A nanobody against an ANTAR domain-containing protein

The surface that the nanobody covered on its target, an ANTAR domain-containing protein from Thalassotalea, was almost entirely helical. It lay toward the C-terminal end of the sequence, where leucines and isoleucines mingled with polar side chains such as asparagine, threonine and lysine. Every structure and every effect on binding described here was computed rather than measured.

The target sequence, possibly one domain of the protein: MNKQPIATIRYGIVYQAPIFAQKISNLLSVSQFSLVAKWSLDDIEPEIIDQPIELLIFCVERVDKSLFQRLNQLTILKQFAIVVFAKSSSQCEASRLASIGVNGYVEGPLPEHRIISILESALGRFRLLSKLQKDLTKTKQKLSSVKVVEQAKLSLMRAKQLNENDAYQLIRKTAMDNSQKIEDVAKNIVALEQLINQSH

The starting nanobody: EVQLAESGGGLVEPGGSLRLSCAASGRINSQYVMGWGRQAPGKQRELVATIFGVEIIWYVDSVKGRFTISRDNAKNTVYLQMNSLKPEDTAVYYCNAVKLHGGKISKISWGQGTQVTVSS

The two are predicted to dock like this:
């Protein structure tokens, strides 16, 4: 038996037809999903971004151009997973919606026996993309830091006739002694060399 | 704001030695690069030596091997040991403090200066 606690997933619904929204919330009422709020499609202005939700569900007749633009504005925020349930086929839009960051799109009758798995998959995809973007940003920051540290090492190697390892250890020691980041010490070394060279 | 006071200048014959001291009235911290500059009569002030932390040191070529800069943060003091002095080292010597943050200079402070004269 699985005895682990079930994490609550907070969600909102944006609807065109209230009955459709009620059906979804009823299906989720005995699950780990917790409804925070519902909004009519016409009234989803700014309060939606202030809500503590991880998942936003759209229940609509179809995805038209106006709704597509609205979805794109929401996905740019990268705040929550977005899943769209559309009653009617509205032109093979699944790949376009995925390309703007919609995490799930389902056409036709509400797939009641699959709704929880559909939402869990969409949330999983959103979380994976969020993690990959965070890791990419962190890697880019490390590359920038490596570049300035290399510049500082070269400066010390010229000025003090140190090998590369000894230059790096001096930067590390100075950073520890000064309670500074290695990158900040490196930036200061590069700036100081420029100042000294300009005094010739 | 840091205020700097130099001492230890004087008259010395060629080949002699002097030790300059620079007392800081404010706490010099890890973001300060300390140093010495000099200004000979009729010339512009030039940087002579700088020290960042305890061990990251630069010298102008004309003094390499003869001058040694050091720093005692507990005493809030910077030193310049000058050996093998030459007549061309005759100048007013100034202590300086350069405040750096993230590779940007935010402030440069200079002392009042101390006269060093090297003559036979």
């Amino acid at each position: 038996m699985n005895k682990q606690p079930i994490a609550t997933i907070r969600y909102g619904i944006v609807y065109q037809a209230p009955i459709f929204a009620q059906k979804i919330s009823n299906l989720l009422s005995v699950s780990q999903f917790s409804l925070v709020a519902k909004w009519s499609l016409d009234d989803i202005e700014p309060e939606i971004i202030d809500q503590p939700i991880e998942l936003l569900i759209f229940c609509v007749e179809r995805v038209d151009k106006s709704l597509f633009q609205r979805l794109n504005q929401l996905t740019i925020l990268k705040q929550f997973a977005i899943v769209v349930f559309a009653k009617s086929s509205s032109q093979c839009e699944a790949s376009r919606l995925a390309s703007i960051g919609v995490n799930g799109y389902v056409e036709g009758p509400l797939p009641e026996h699959r709704i929880i798995s559909i939402l869990e998959s969409a949330l999983g995809r959103f979380r994976l993309l969020s993690k990959l973007q965070k890791d990419l940003t962190k890697t880019k920051q490390k590359l920038s830091s490596v570049k300035v540290v290399e510049q500082a090492k070269l400066s010390l190697m010229r000025a003090k006739q140190l090998n590369e390892n000894d230059a790096y250890q001096l930067i590390r020691k100075t950073a520890m002694d000064n309670s500074q980041k290695i990158e900040d010490v490196a930036k200061n070394i590069v700036a100081l060399e420029q100042l000294i060279n300009q005094s010739h | 704001e840091v205020q700097l006071a130099e001492s230890g200048g004087g008259l010395v014959e060629p080949g002699g030695s002097l030790r300059l001291s620079c007392a800081a009235s404010g706490r010099i911290n890890s973001q300060y690069v300390m140093g010495w500059g000099r200004q000979a009569p009729g010339k512009q002030r030039e940087l002579v030596a700088t020290i960042f932390g305890v061990e990251i040191i630069w010298y102008v070529d004309s003094v390499k091997g003869r001058f040694t800069i050091s720093r005692d943060n507990a005493k809030n003091t910077v030193y310049l040991q000058m050996n093998s002095l030459k007549p061309e080292d005759t100048a007013v010597y100034y202590c300086n403090a350069v405040k750096l943050h993230g590779g940007k200079i935010s402030k440069i402070s200079w002392g009042q200066g101390t006269q060093v004269t090297v003559s036979s």

Residues are numbered sequentially along each chain, not by an antibody scheme. All three of the nanobody's binding loops, CDR1, CDR2 and CDR3, reached the target in the starting model. In each round a script made a swap in the running best, which at first was the starting design.

Round 1 changed the binder's Gly53 to Pro in CDR2, where the glycine had no consistent contact with the target. In terms of predicted binding, this was a large step backward, and the swap was discarded. The nanobody could no longer be placed reliably on the target. Glycine permits backbone angles that proline's ring forbids, so the swap may have distorted the loop carrying the binder's Phe52 and Ile56.

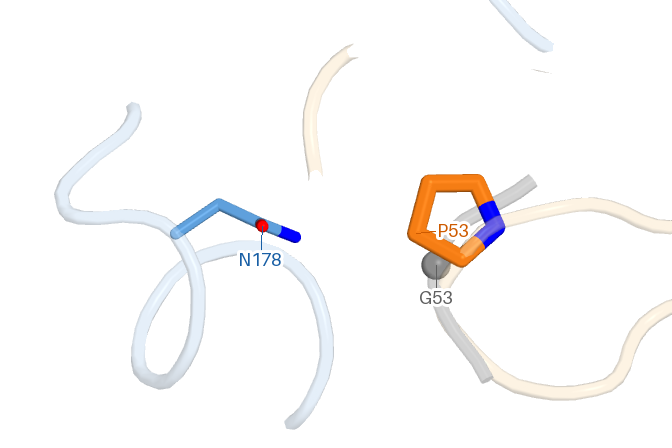
Gly53 to Pro with target Asn178, showing the old side chain in gray, the new one in orange and the target residue in blue. These views use one predicted model apiece and draw its polar contacts as dashes; the text goes by what most predictions agree on, which may be fewer bonds.

Round 2 changed the binder's His101 to Ser in CDR3, where the histidine only grazed target Asn188. With this swap, the nanobody was predicted to bind about equally well, and the running best stood. Serine grazed the same residue, while the binder's Ser30 lost its hydrogen bond to the backbone of target Asn178. The histidine ring apparently contributed little.

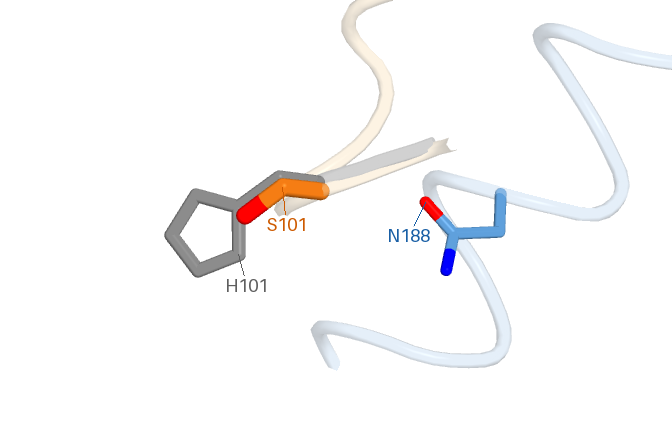
His101 to Ser, shown with target Asn188.

Round 3 changed the binder's His101 to Arg, again replacing the light touch on target Asn188. The variant was expected to track the running best closely and was not kept. Arginine found no lasting partner on the target. Since both a small polar residue and a long charged one were tolerated, this position probably lay at the margin of the interface.

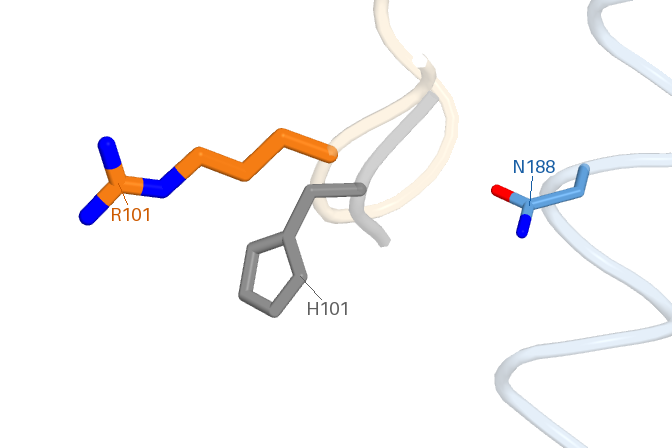
His101 to Arg, shown with target Asn188.

Round 4 changed the binder's Phe52 to Pro in CDR2, where the aromatic ring rested against target Thr174, Val185, Asn188 and Ile189. The swap reduced predicted affinity, so phenylalanine stayed. Proline met only target Leu192. Elsewhere, the binder's Ser30 lost its hold on target Asn178, while its framework residue Leu47 gained a backbone hydrogen bond to target Ser199. Proline was probably too small to cover the same surface, and the distant changes suggested that the nanobody had shifted.

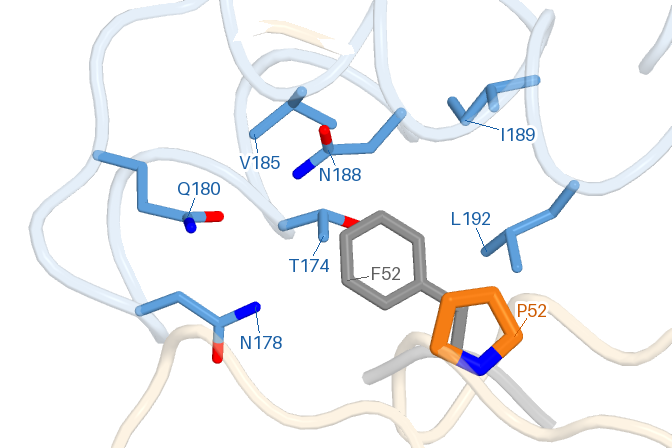
Phe52 to Pro, shown with target Thr174, Asn178, Gln180, Val185, Asn188, Ile189 and Leu192.

Round 5 changed the binder's Ile56 to His in CDR2, where isoleucine nestled among target Leu156, Leu170, Thr174 and Ile189. As a result, much of the computed affinity was lost, and the swap was dropped. No trustworthy arrangement of the complex emerged, so there were no new contacts to inspect. A rigid, polar ring may have been a poor fit for this mostly aliphatic patch.

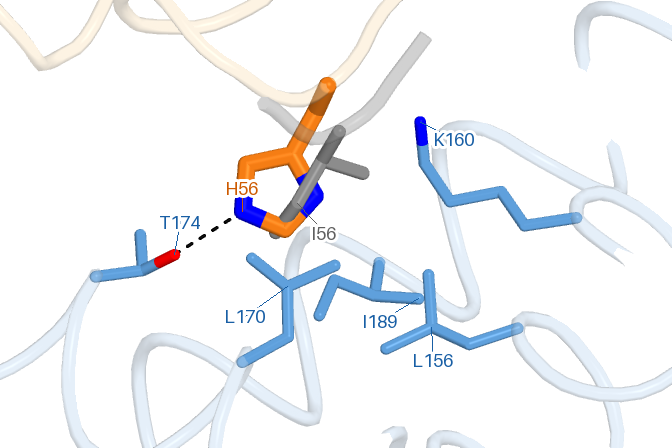
Ile56 to His, shown with target Leu156, Lys160, Leu170, Thr174 and Ile189.

Round 6 changed the binder's Val33 to Arg in CDR1, where valine lay against target Leu192. For modelled binding, this was a step backward, and the running best was unchanged. Arginine still lay against that leucine, so the contacts alone did not explain the loss. Plausibly, a long, charged side chain was hard to accommodate beside a hydrophobic one.

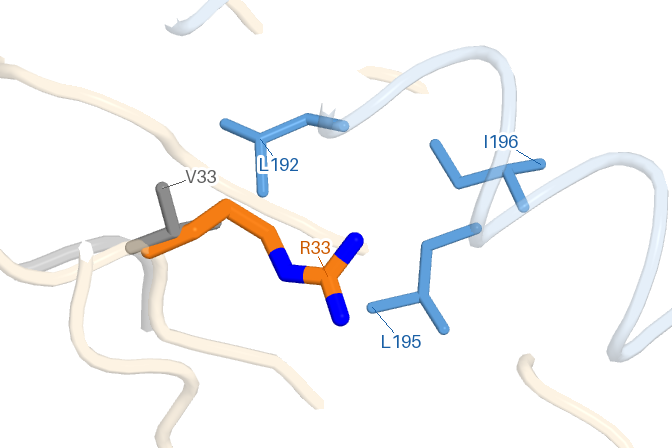
Val33 to Arg, shown with target Leu192, Leu195 and Ile196.

Round 7 changed the binder's Gly102 to Gln in CDR3, where glycine skimmed target Asp184, Lys187 and Asn188. With glutamine there, the nanobody was expected to bind about as well as before, and glycine was retained. The new residue only brushed target Lys187 and Asn188, suggesting that its added atoms remained largely in solvent.

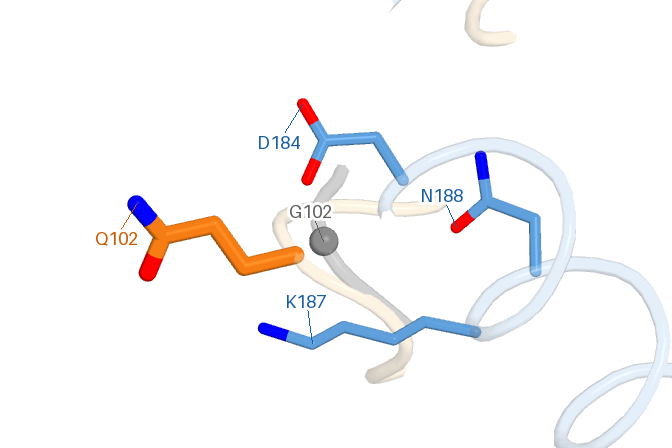
Gly102 to Gln, shown with target Asp184, Lys187 and Asn188.

Round 8 changed the binder's Ile57 to Val in CDR2, where isoleucine made glancing contact with target Lys160. Predicted binding stayed close to that of the running best, and the swap was not adopted. Valine made similarly faint contact with target Ala159. Both side chains are branched and hydrophobic, and removing one carbon probably mattered little at so lightly engaged a position.

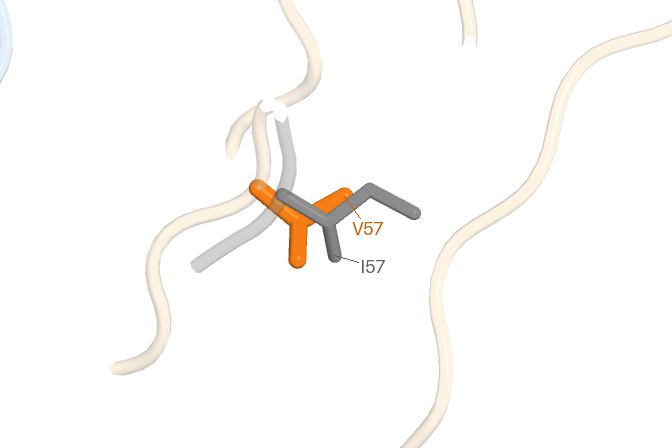
Ile57 to Val, with no target residue near enough to be drawn.

Round 9 changed the binder's Val98 to Ile in CDR3, where valine had no persistent contact with the target. The swap enhanced predicted affinity, and this design became the running best. Isoleucine just reached target Leu192 and Leu195. Its extra carbon may have filled a small gap beside these leucines, although such light contacts offered only a partial explanation.

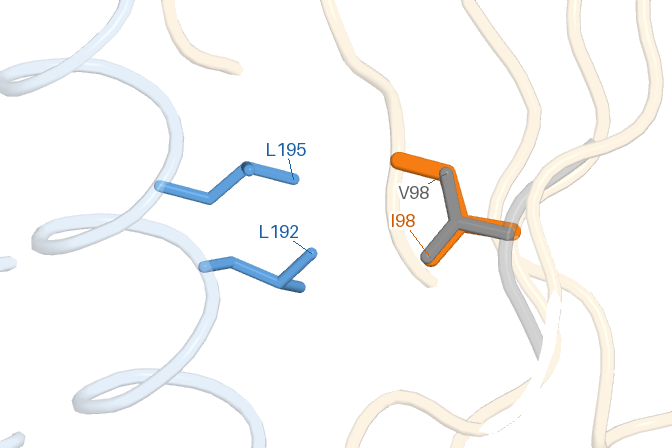
Val98 to Ile, shown with target Leu192 and Leu195.

Round 10 changed the binder's Gly53 to Pro, this time in the design carrying Ile98, where the glycine again had no regular target partner. Predicted affinity fell sharply as a result, and glycine stayed. Once more, the model could not settle on a placement for the nanobody. The same result in two backgrounds supported the inference that CDR2 needed a backbone shape that proline could not supply.

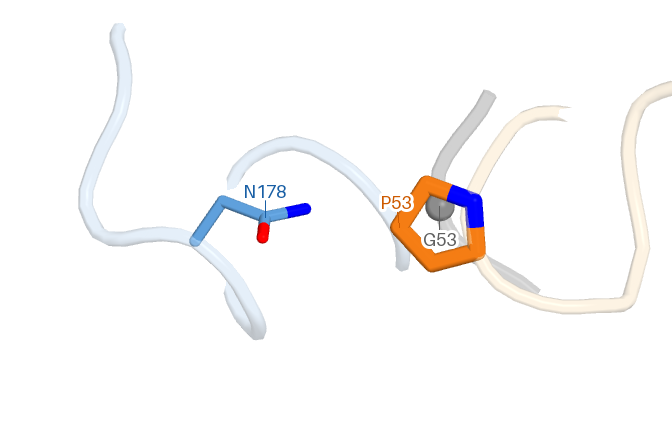
Gly53 to Pro, shown with target Asn178.

Round 11 changed the binder's Val33 to Ala, at the CDR1 position resting on target Leu192. In terms of predicted binding, this was an improvement, and Ala33 joined Ile98 in the running best. Alanine kept the contact with that leucine. The binder's Ile108 now met target Leu195, while its Phe52 let go of target Thr174 and Val185. Taken with the arginine result, this suggested that space at position 33 was tight, and that a smaller side chain let the nanobody sit more comfortably against the target's leucines.

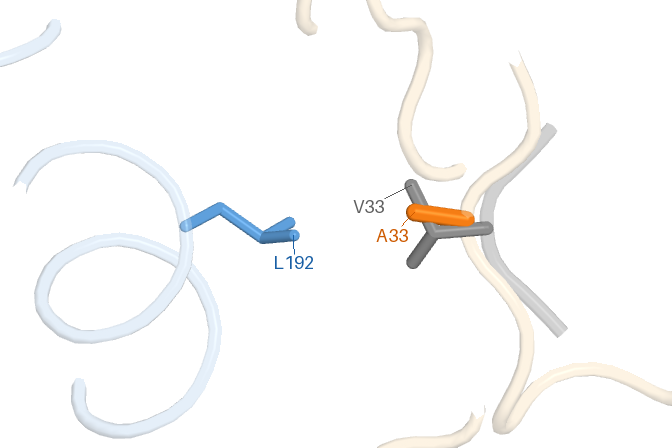
Val33 to Ala, shown with target Leu192.

Round 12 changed the binder's Trp58 to Tyr in CDR2, where tryptophan covered target Ala159, Ile189, Leu192 and Ile196. With tyrosine, the nanobody was modelled to bind about equally well, so tryptophan remained. Tyrosine hydrogen-bonded to target Ser155 and lay against that residue and target Ala159, Glu193 and Ile196, while the binder's Thr50 lost contact with target Ile196. The new polar interaction may have offset the lost hydrophobic contact.

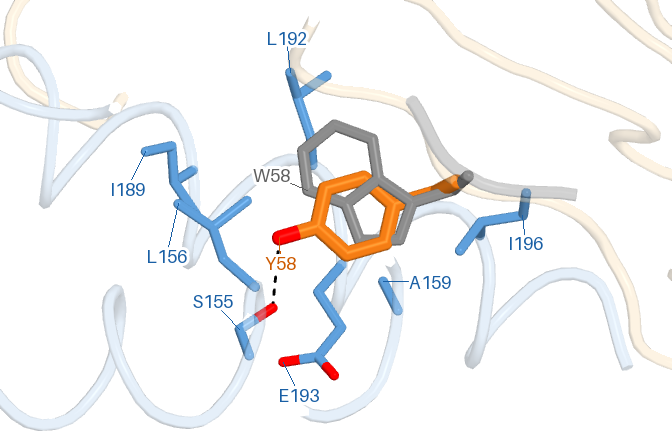
Trp58 to Tyr, shown with target Ser155, Leu156, Ala159, Ile189, Leu192, Glu193 and Ile196.

Round 13 changed the binder's Gly103 to Phe in CDR3, where the glycine backbone hydrogen-bonded to target Asn188. The variant was predicted to keep pace with the running best and was not carried forward. The ring settled against target Val148, Lys187 and Val190, but the hydrogen bond disappeared. This looked like another even trade, in which covering more surface came at the price of an existing interaction.

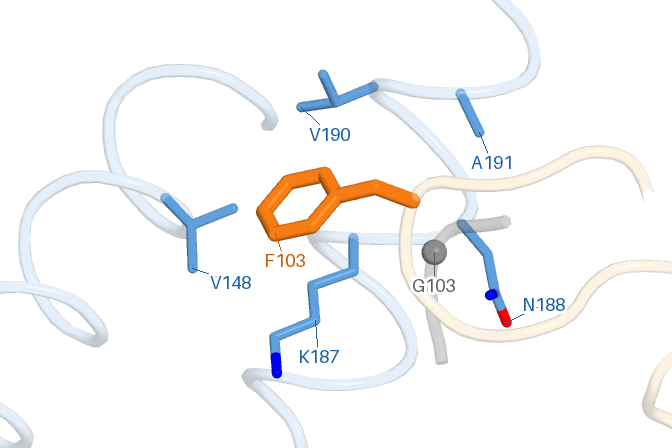
Gly103 to Phe, shown with target Val148, Lys187, Asn188, Val190 and Ala191.

Round 14 changed the binder's Ile56 to Asn, in the patch formed by target Leu156, Leu170, Thr174 and Ile189. The swap was roughly neutral for predicted affinity, and isoleucine stayed. Asparagine kept contact with both leucines and hydrogen-bonded to target Thr174, which the binder's Phe52 also touched again. The binder lost the hydrogen bond from Ser30 to the backbone of target Asn178, along with the contact from Thr50 to target Ile196.

Polarity alone was therefore unlikely to explain the earlier histidine result. Asparagine is more compact than histidine, and its hydrogen bond may have repaid the cost of burying an amide, though the two swaps were made in different backgrounds.

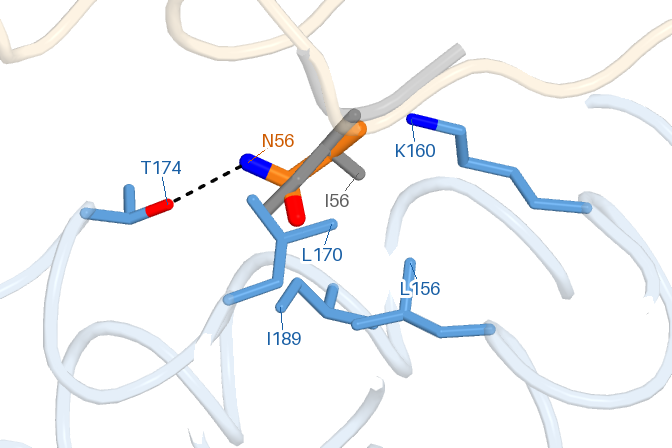
Ile56 to Asn, shown with target Leu156, Lys160, Leu170, Thr174 and Ile189.

Round 15 changed the binder's Leu100 to Met in CDR3, where leucine leaned on target Asn188 and Leu192. Computed affinity was essentially neither gained nor lost, and leucine was retained. Methionine touched the same residues, presumably because it offered a hydrophobic side chain of similar size.

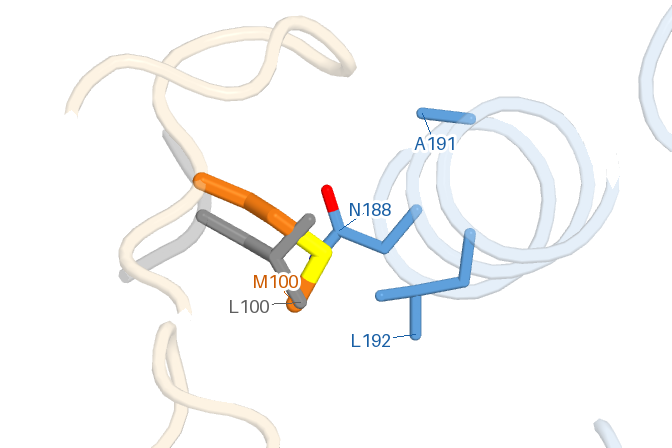
Leu100 to Met, shown with target Asn188, Ala191 and Leu192.

Round 16 changed the binder's Ser30 to Asn in CDR1. Serine sat against target Asn178, making a hydrogen bond through its own backbone and another to that residue's backbone. For predicted binding, the swap was neither a clear gain nor a clear loss, and serine stayed. Asparagine preserved the contact and the bond from its own backbone, but the other bond moved to the backbone of target Asp177. One polar link had apparently replaced another of similar worth.

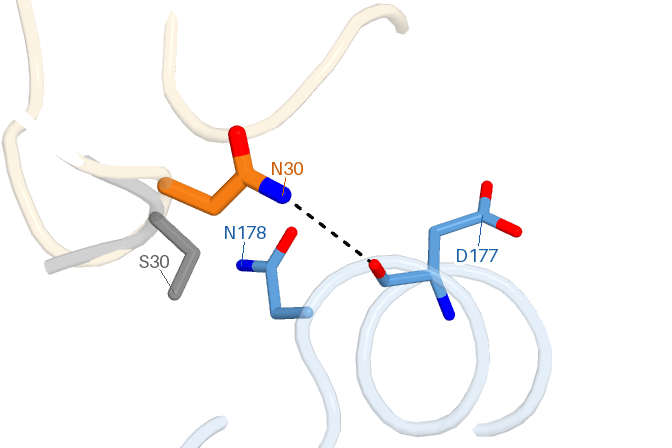
Ser30 to Asn, shown with target Asp177 and Asn178.

The best design overall carried Val98 to Ile and Val33 to Ala. It was predicted to bind far better than the starting nanobody, with moderate confidence in the modelled interface.

Its sequence: EVQLAESGGGLVEPGGSLRLSCAASGRINSQYAMGWGRQAPGKQRELVATIFGVEIIWYVDSVKGRFTISRDNAKNTVYLQMNSLKPEDTAVYYCNAIKLHGGKISKISWGQGTQVTVSS

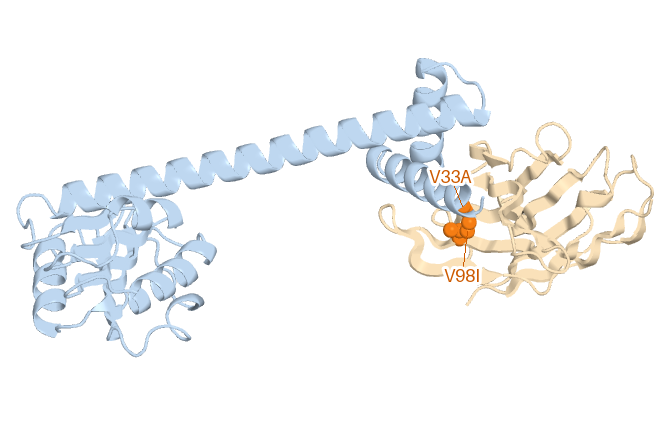
The whole final complex, with the target in pale blue, the binder in pale orange and the changed side chains, Ala33 and Ile98, as orange spheres.

The predictions favored a binder that fitted hydrophobic side chains closely around target Ile189, Leu192, Leu195 and Ile196. Target Leu192 was the hub, met by the binder's Ala33, Phe52, Trp58, Ile98 and Leu100. On the binder, they favored a small side chain at 33, isoleucine over valine at 98 and phenylalanine over proline at 52. They accepted tryptophan or tyrosine at 58, leucine or methionine at 100, and isoleucine or a hydrogen-bonding asparagine at 56. The binder's Leu47, Thr50, Ile105 and Ile108 extended the cover over target Leu195 and Ile196, though none was varied.

Around this core, the binder's Ser30, Glu55 and Gly103 hydrogen-bonded to target Asn178, Lys160 and Asn188, respectively. The swaps tried at binder positions 30, 57, 101, 102 and 103 made little predicted difference. What the predictions argued against was proline at 52 or 53, histidine at 56, and a long, charged arginine at 33.